Researcher: The target is dihydroneopterin aldolase from Helicobacter: MKSSVESNKYPESKESYEILLENLIIHAIIGILPSERKNPQRLAITLQATYHTPQNPKALSAISTNPANINQRSTLECENMRDDRSKQHESHKHFLDYALVRDTLVAHLQDSGYGLLEDALDGAIAMLKAAFPTITHITLTLKKPDILAPCCVGVRKSVAF

The starting design is a helical minibinder of 84 residues: DVLGEIRAAARRLIELYQSDGGDERLVRMYLTLLRAKLRFRRRVEEEGEDEEEAERELARWFQEVEPDLREILQEAERRRRRRQ

Structure prediction before any mutation:
């Protein structure tokens, strides 16, 4: 009477991918010093973001092989309110777009004008999780290559969700 | 200008999101504004569109979004006051 659960309640291991952003250097207003408030400086960014795709359900793949039914089965698409420039939401796997992740992170850091690097890390990580809910782990590193040159200083934060 | 207005609204949305504990409408509006800014930058800087014409188009678009933005901000501000 028991144990029927064990054979079917763990549908397939979730696939997990890690987005890597390396060698990303931008100019931003960041820091608490008066000169930092007035002058953009280089900010070196490293990101490791782990995310799960929804399992590519074999049922949806089987539906996709029936072309007549693909639109009727409400093919799983990542429902977002974005424009559909690329129409990529027709895919059965919903990979995170690493260019979008990069652009979102960069724009946030450039628009926010954070003081402390710790605050920038907290805010950027919260924003990335909100924008990309399938992210399960973030390691974000922010470095200021110039402020104490030749020493490149920075702070790193890792968060599991 | 409209870019300045978009930046100010985006900052306010993120501030309210961090204090409000996860209202999805705040982050969705933030992303909507951010994507519009990124598209504007690409059109002017990478595709060579006339900046004044692109900015007018962005301003028209922002006017269409502004009622929803205002409602979202006002409701979030009321929630924040109740928690004080």

How does it sit on the target?

Modeller: It has no reliably predicted placement. All structures and effects on binding discussed here come from computational prediction, and none is measured.

Researcher: Call the best design so far the template, beginning with this one. What does the binder replacement Leu31Gly do?

Modeller: Computed binding goes down. Glycine removes a hydrophobic side chain from helix 2 and may loosen the helix, but neither version docks clearly enough to identify a lost contact.

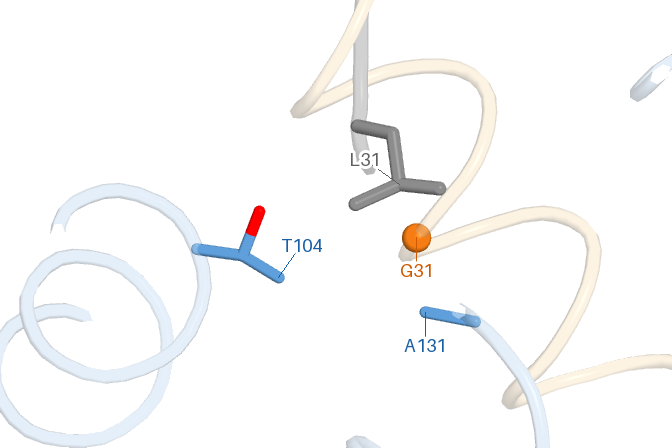
Leu31Gly is shown with the old side chain in gray, the new residue in orange, and target Thr104 and Ala131 in blue. Throughout, dashed lines are the polar contacts of just the one model drawn; only those that persist from model to model count as bonds in the text.

Researcher: What about Arg11Gln + Tyr30Phe + Leu31Tyr?

Modeller: Predicted binding is reduced. Helix 1 loses a charge, while helix 2 loses a hydroxyl at position 30 and gains a ring at 31. Placement remains uncertain, so contacts offer no explanation.

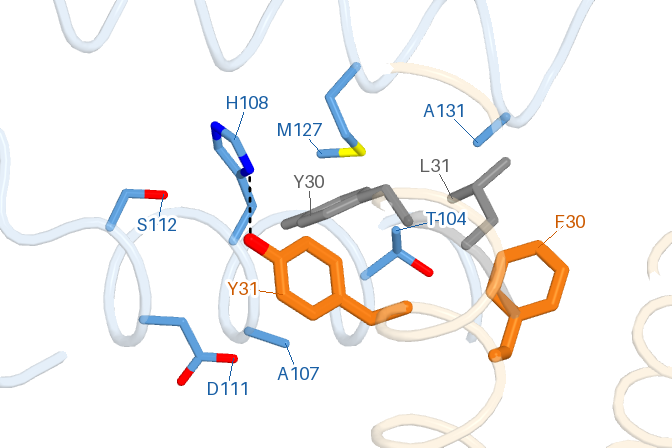
Leu31Tyr and Tyr30Phe appear with target residues including His108, Met127 and Ala131.

Researcher: And Leu31Asp + Arg35Ala?

Modeller: The pair is computed to be unfavorable. It makes helix 2 more negative, and aspartate suits helices less than leucine does. Without a dependable pose, these are only possible causes.

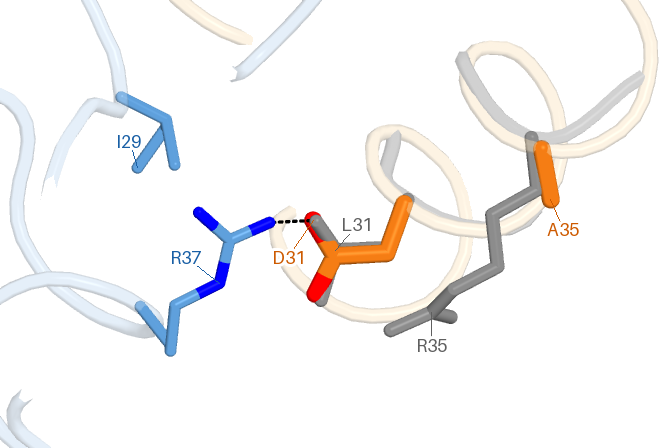
Leu31Asp + Arg35Ala is shown with target Ile29 and Arg37, the old binder overlaid on the new pose.

Researcher: How does Arg11Tyr + Leu31Phe fare?

Modeller: It is expected to hurt binding. Adding these aromatic rings to helices 1 and 2 still leaves no defined interface to interpret.

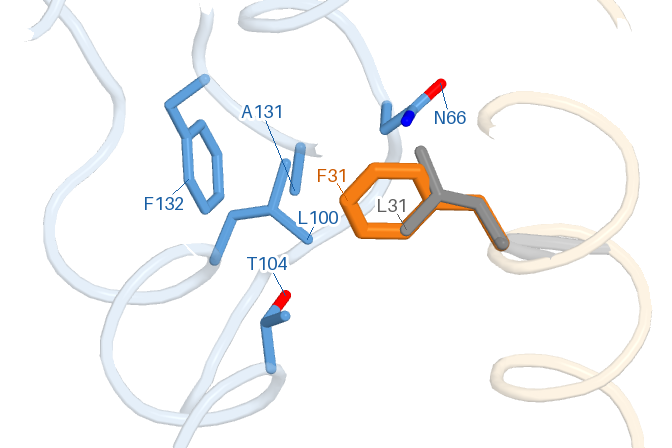
Leu31Phe appears with target residues including Leu100, Thr104 and Phe132, the old binder overlaid on the new pose.

Researcher: What happens with Arg11Met + Ile14Val + Arg39Met?

Modeller: Predicted binding is essentially unchanged. Two charged side chains become hydrophobic and position 14 on helix 1 shrinks, but docking stays unresolved. The starting design remains the template.

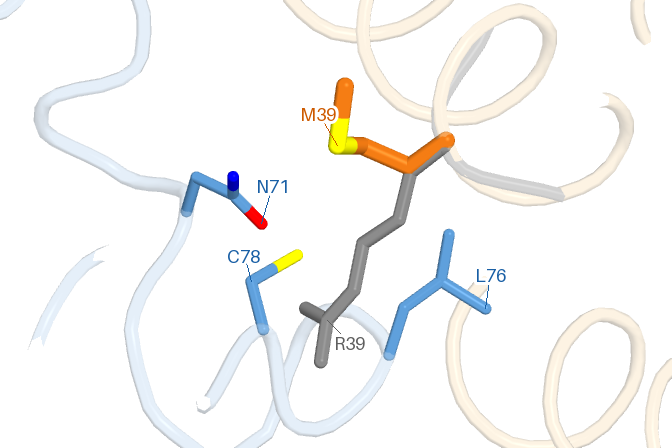
Arg39Met is shown with target Asn71, Leu76 and Cys78, the old binder overlaid on the new pose.

Researcher: And Arg28Gln + Leu38Ile?

Modeller: Computed binding goes up, and this design becomes the template. Helix 2 now has a defined placement, with Gln28 grazing target Ala130 and Ile38 resting against target Asp103. Isoleucine's branched shape may fit that surface, or losing a charge near the alanine may help. The replacements come together, so neither can take the credit alone.

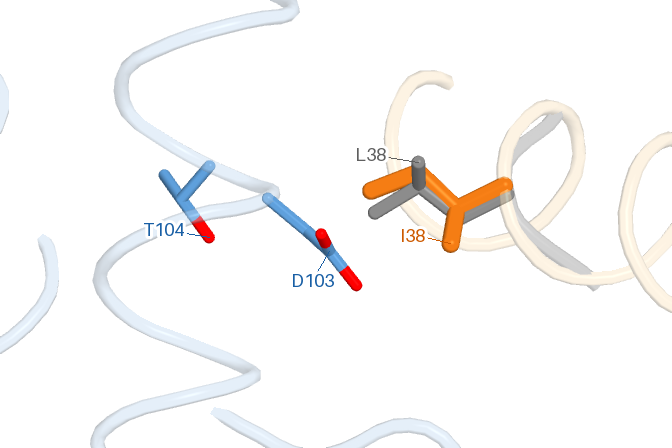
Leu38Ile appears with target Asp103 and Thr104, the old binder overlaid on the new pose.

Researcher: What does Ile14Phe do?

Modeller: Predicted binding is greatly improved, and Phe14 is carried forward. Isoleucine only brushes target His108 and Ser112, whereas phenylalanine lies against target His108, Gly123 and Met127. Glycine has no side chain, which probably leaves room for a flat ring beside the histidine and methionine. The binder also shifts, bringing its Arg7 against target Asp111 and its Ile38 against target Ala107, so the benefit may extend beyond the ring itself.

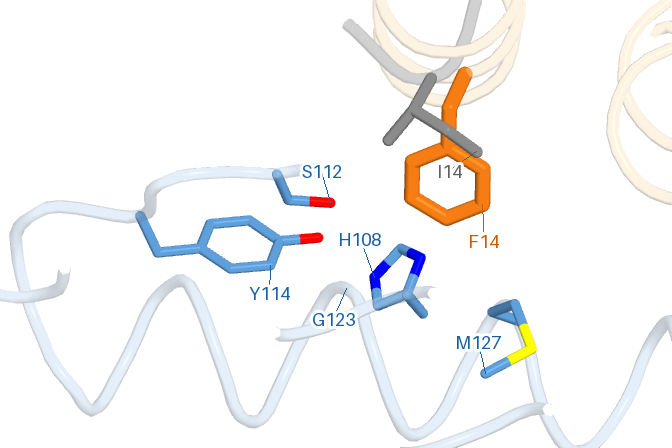
Ile14Phe is shown with target His108, Ser112, Tyr114, Gly123 and Met127.

Researcher: How about Arg7Tyr + Tyr30Phe + Arg35His?

Modeller: Computed binding goes down sharply, so the template stays. In the template, Arg7 lies against target Asp111, Tyr30 hydrogen bonds to target His108, and Arg35 just reaches target Ala131. The new design has no reliable placement. Losing the tyrosine hydroxyl or the positive charge near the aspartate could contribute, but the effects cannot be separated.

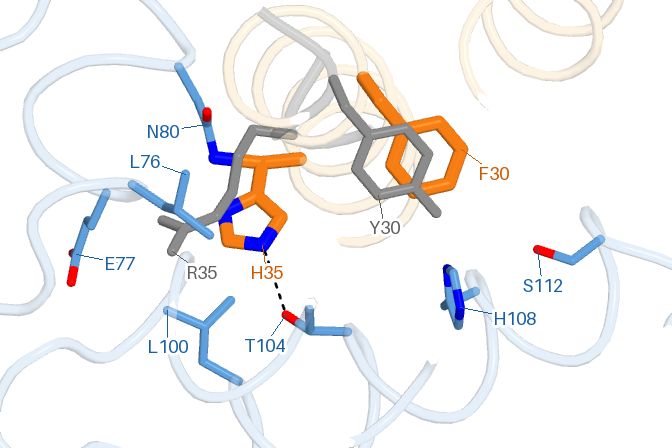
Arg35His and Tyr30Phe appear with target residues including Leu100, Thr104 and His108.

Researcher: And Arg11Ser?

Modeller: Predicted binding is about the same, and the template keeps Arg11. Arginine hydrogen bonds to the backbone of target Asp111, while the shorter serine makes only glancing contact with that residue in a shifted pose. The bond seems to add little, or the shift compensates for it.

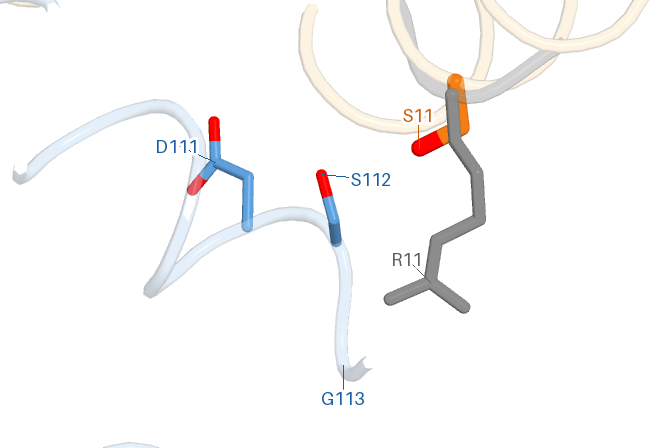
Arg11Ser is shown with target Asp111, Ser112 and Gly113.

Researcher: What comes of Tyr30Glu?

Modeller: It is computed to be strongly unfavorable and is not kept. Glutamate hydrogen bonds to target His108 as tyrosine does, but the binder moves and its Leu31 loses contact with target Met127 and Ala130. A hydrogen bond alone therefore seems insufficient. Tyrosine's long, rigid ring may hold helix 2 where the neighboring leucine can reach that hydrophobic patch.

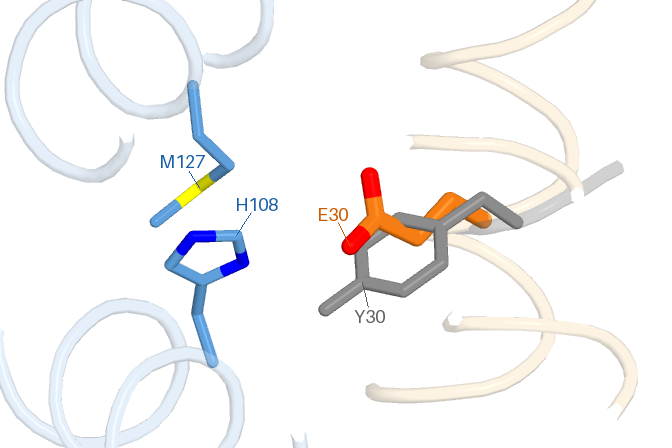
Tyr30Glu appears with target His108 and Met127.

Researcher: What about Arg11Gln + Asp68Glu?

Modeller: Computed binding holds roughly level, so the template stays. The pose shifts, and Gln11 gives up arginine's bond to the backbone of target Asp111 without finding another partner. Position 68, on helix 3, has no consistent target contact before or after. Again, the Arg11 bond looks dispensable.

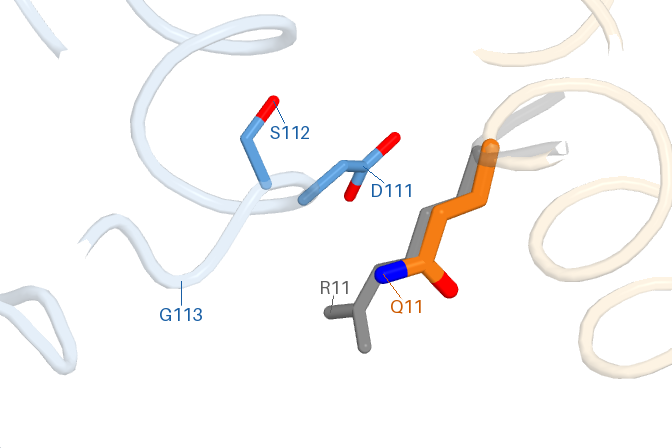
Arg11Gln is shown with target Asp111, Ser112 and Gly113.

Researcher: How does Val27Met + Arg35Phe + Glu66Lys fare?

Modeller: It is predicted to stabilize the complex, and all three replacements enter the template. On helix 2, Met27 keeps valine's contact with target Ala130 and also reaches target Met127. Phe35 trades arginine's faint contact with target Ala131 for packing against target Leu100 and Thr104. Position 66, on helix 3, has no lasting target contact either way.

Broader hydrophobic coverage is a plausible cause, though no replacement is isolated. The accompanying shift also separates binder Phe14 from target Met127 and binder Ile38 from target Ala107, and puts binder Glu46 near the similarly charged target Asp103.

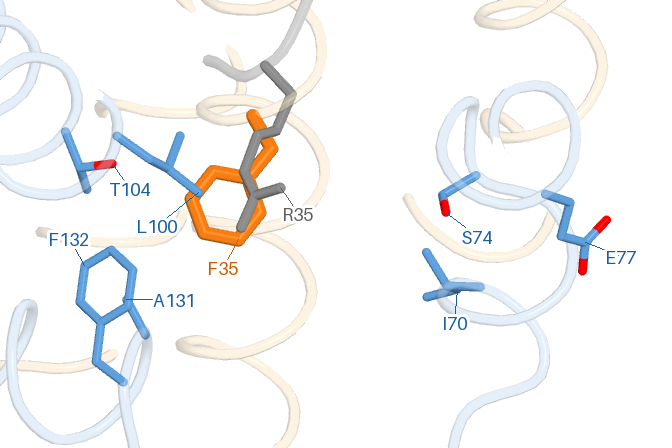
Arg35Phe appears with target residues including Leu100, Thr104, Ala131 and Phe132.

Researcher: And Tyr30Phe + Arg42Leu?

Modeller: Predicted binding is reduced, and neither is kept. Phe30 still lies against target His108 but cannot make tyrosine's hydrogen bond. Arg42, on helix 2, forms salt bridges with target Asp97 and Asp103 and rests on target Leu100, whereas Leu42 only skims that Asp103. The shifted pose removes the like-charge contact of binder Glu46, but the lost interactions probably outweigh that relief. Either replacement, or both, could be responsible.

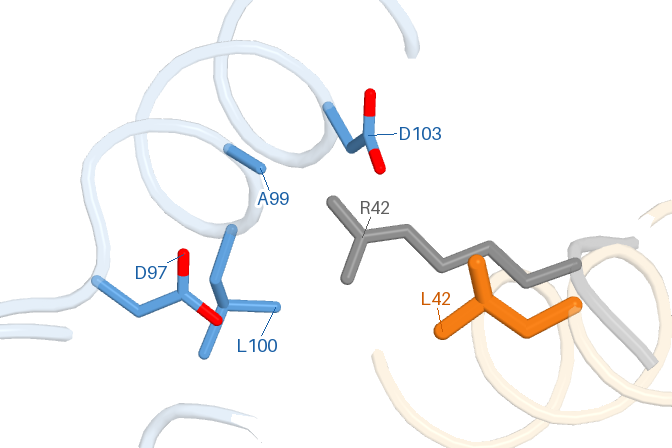
Arg42Leu is shown with target Asp97, Ala99, Leu100 and Asp103.

Researcher: What does Glu24Pro + Met29Phe + Glu46Ala do?

Modeller: It is computed to be about neutral, so the template stays. All three lie in helix 2, and the pose shifts. Position 24 has no stable target contact in either form, Phe29 loses methionine's packing against target Ile70, and Ala46 removes the negative charge near target Asp103. A loss and a gain may cancel, or each may matter little.

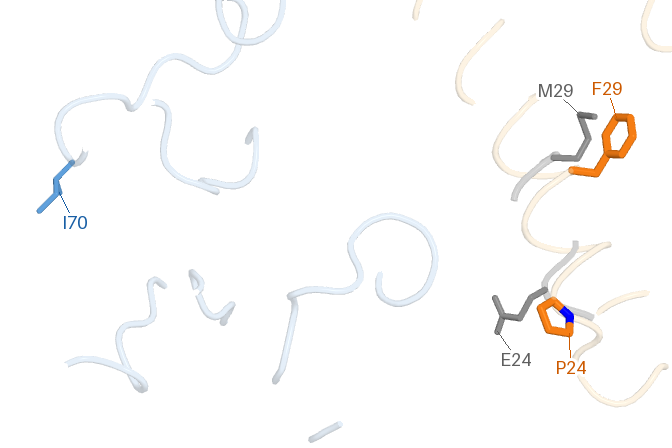
Met29Phe and Glu24Pro appear with target Ile70.

Researcher: How about Met27Ile + Leu31Asn + Ile38Phe?

Modeller: It is predicted to destabilize the complex severely. In the template, Met27 and Leu31 cover target Met127 and Ala130, Leu31 also meets target Ala131, and Ile38 sits against target Asp103 and Thr104. With the replacements, the binder no longer docks reliably. Polar asparagine may suit the hydrophobic patch poorly, isoleucine may lack reach, and phenylalanine may crowd its site, but their shares are unknown.

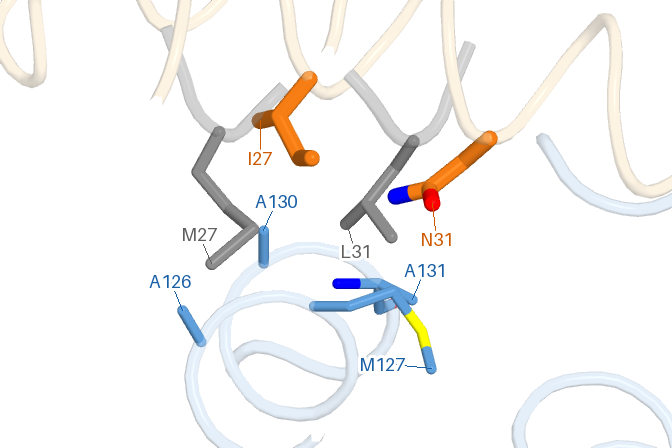
Leu31Asn and Met27Ile are shown with target Ala126, Met127, Ala130 and Ala131.

Researcher: Which design is best overall?

Modeller: The one carrying Ile14Phe + Val27Met + Arg28Gln + Arg35Phe + Leu38Ile + Glu66Lys. Its predicted binding is greatly improved over the start, and its interface is confidently modelled.

Its sequence is: DVLGEIRAAARRLFELYQSDGGDERLMQMYLTLLFAKIRFRRRVEEEGEDEEEAERELARWFQEVKPDLREILQEAERRRRRRQ

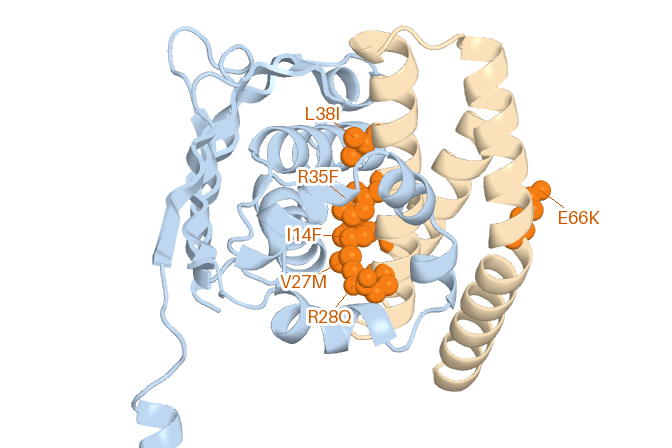
The whole final complex shows the target in pale blue and the binder in pale orange, with side chains that differ from the start as orange spheres.

Researcher: What does this target want from a binder?

Modeller: The predictions favor a hydrophobic face on helix 2, supported by an aromatic ring from helix 1. That ring, Phe14 against target His108 and Gly123, is the clearest single gain. Position 30 favors tyrosine, which both packs and hydrogen bonds with target His108. Nonpolar Met27 and Leu31 suit the patch around target Met127 and Ala130, while Phe35 and Ile38 cover target Leu100, Asp103 and Thr104, though that evidence comes mostly from combined replacements.

Around this face, the predictions favor complementary charge, notably Arg42 with target Asp97 and Asp103. Binder Lys37 also pairs with target Asp111, and binder Asp68 with target Arg73, but neither bridge is tested directly. Position 11 tolerates serine or glutamine. The predictions argue against glutamate at 30 and against removing the Tyr30 hydroxyl and Arg42 charge together. They also favor keeping Leu31, since computed binding goes down in every design that replaces it.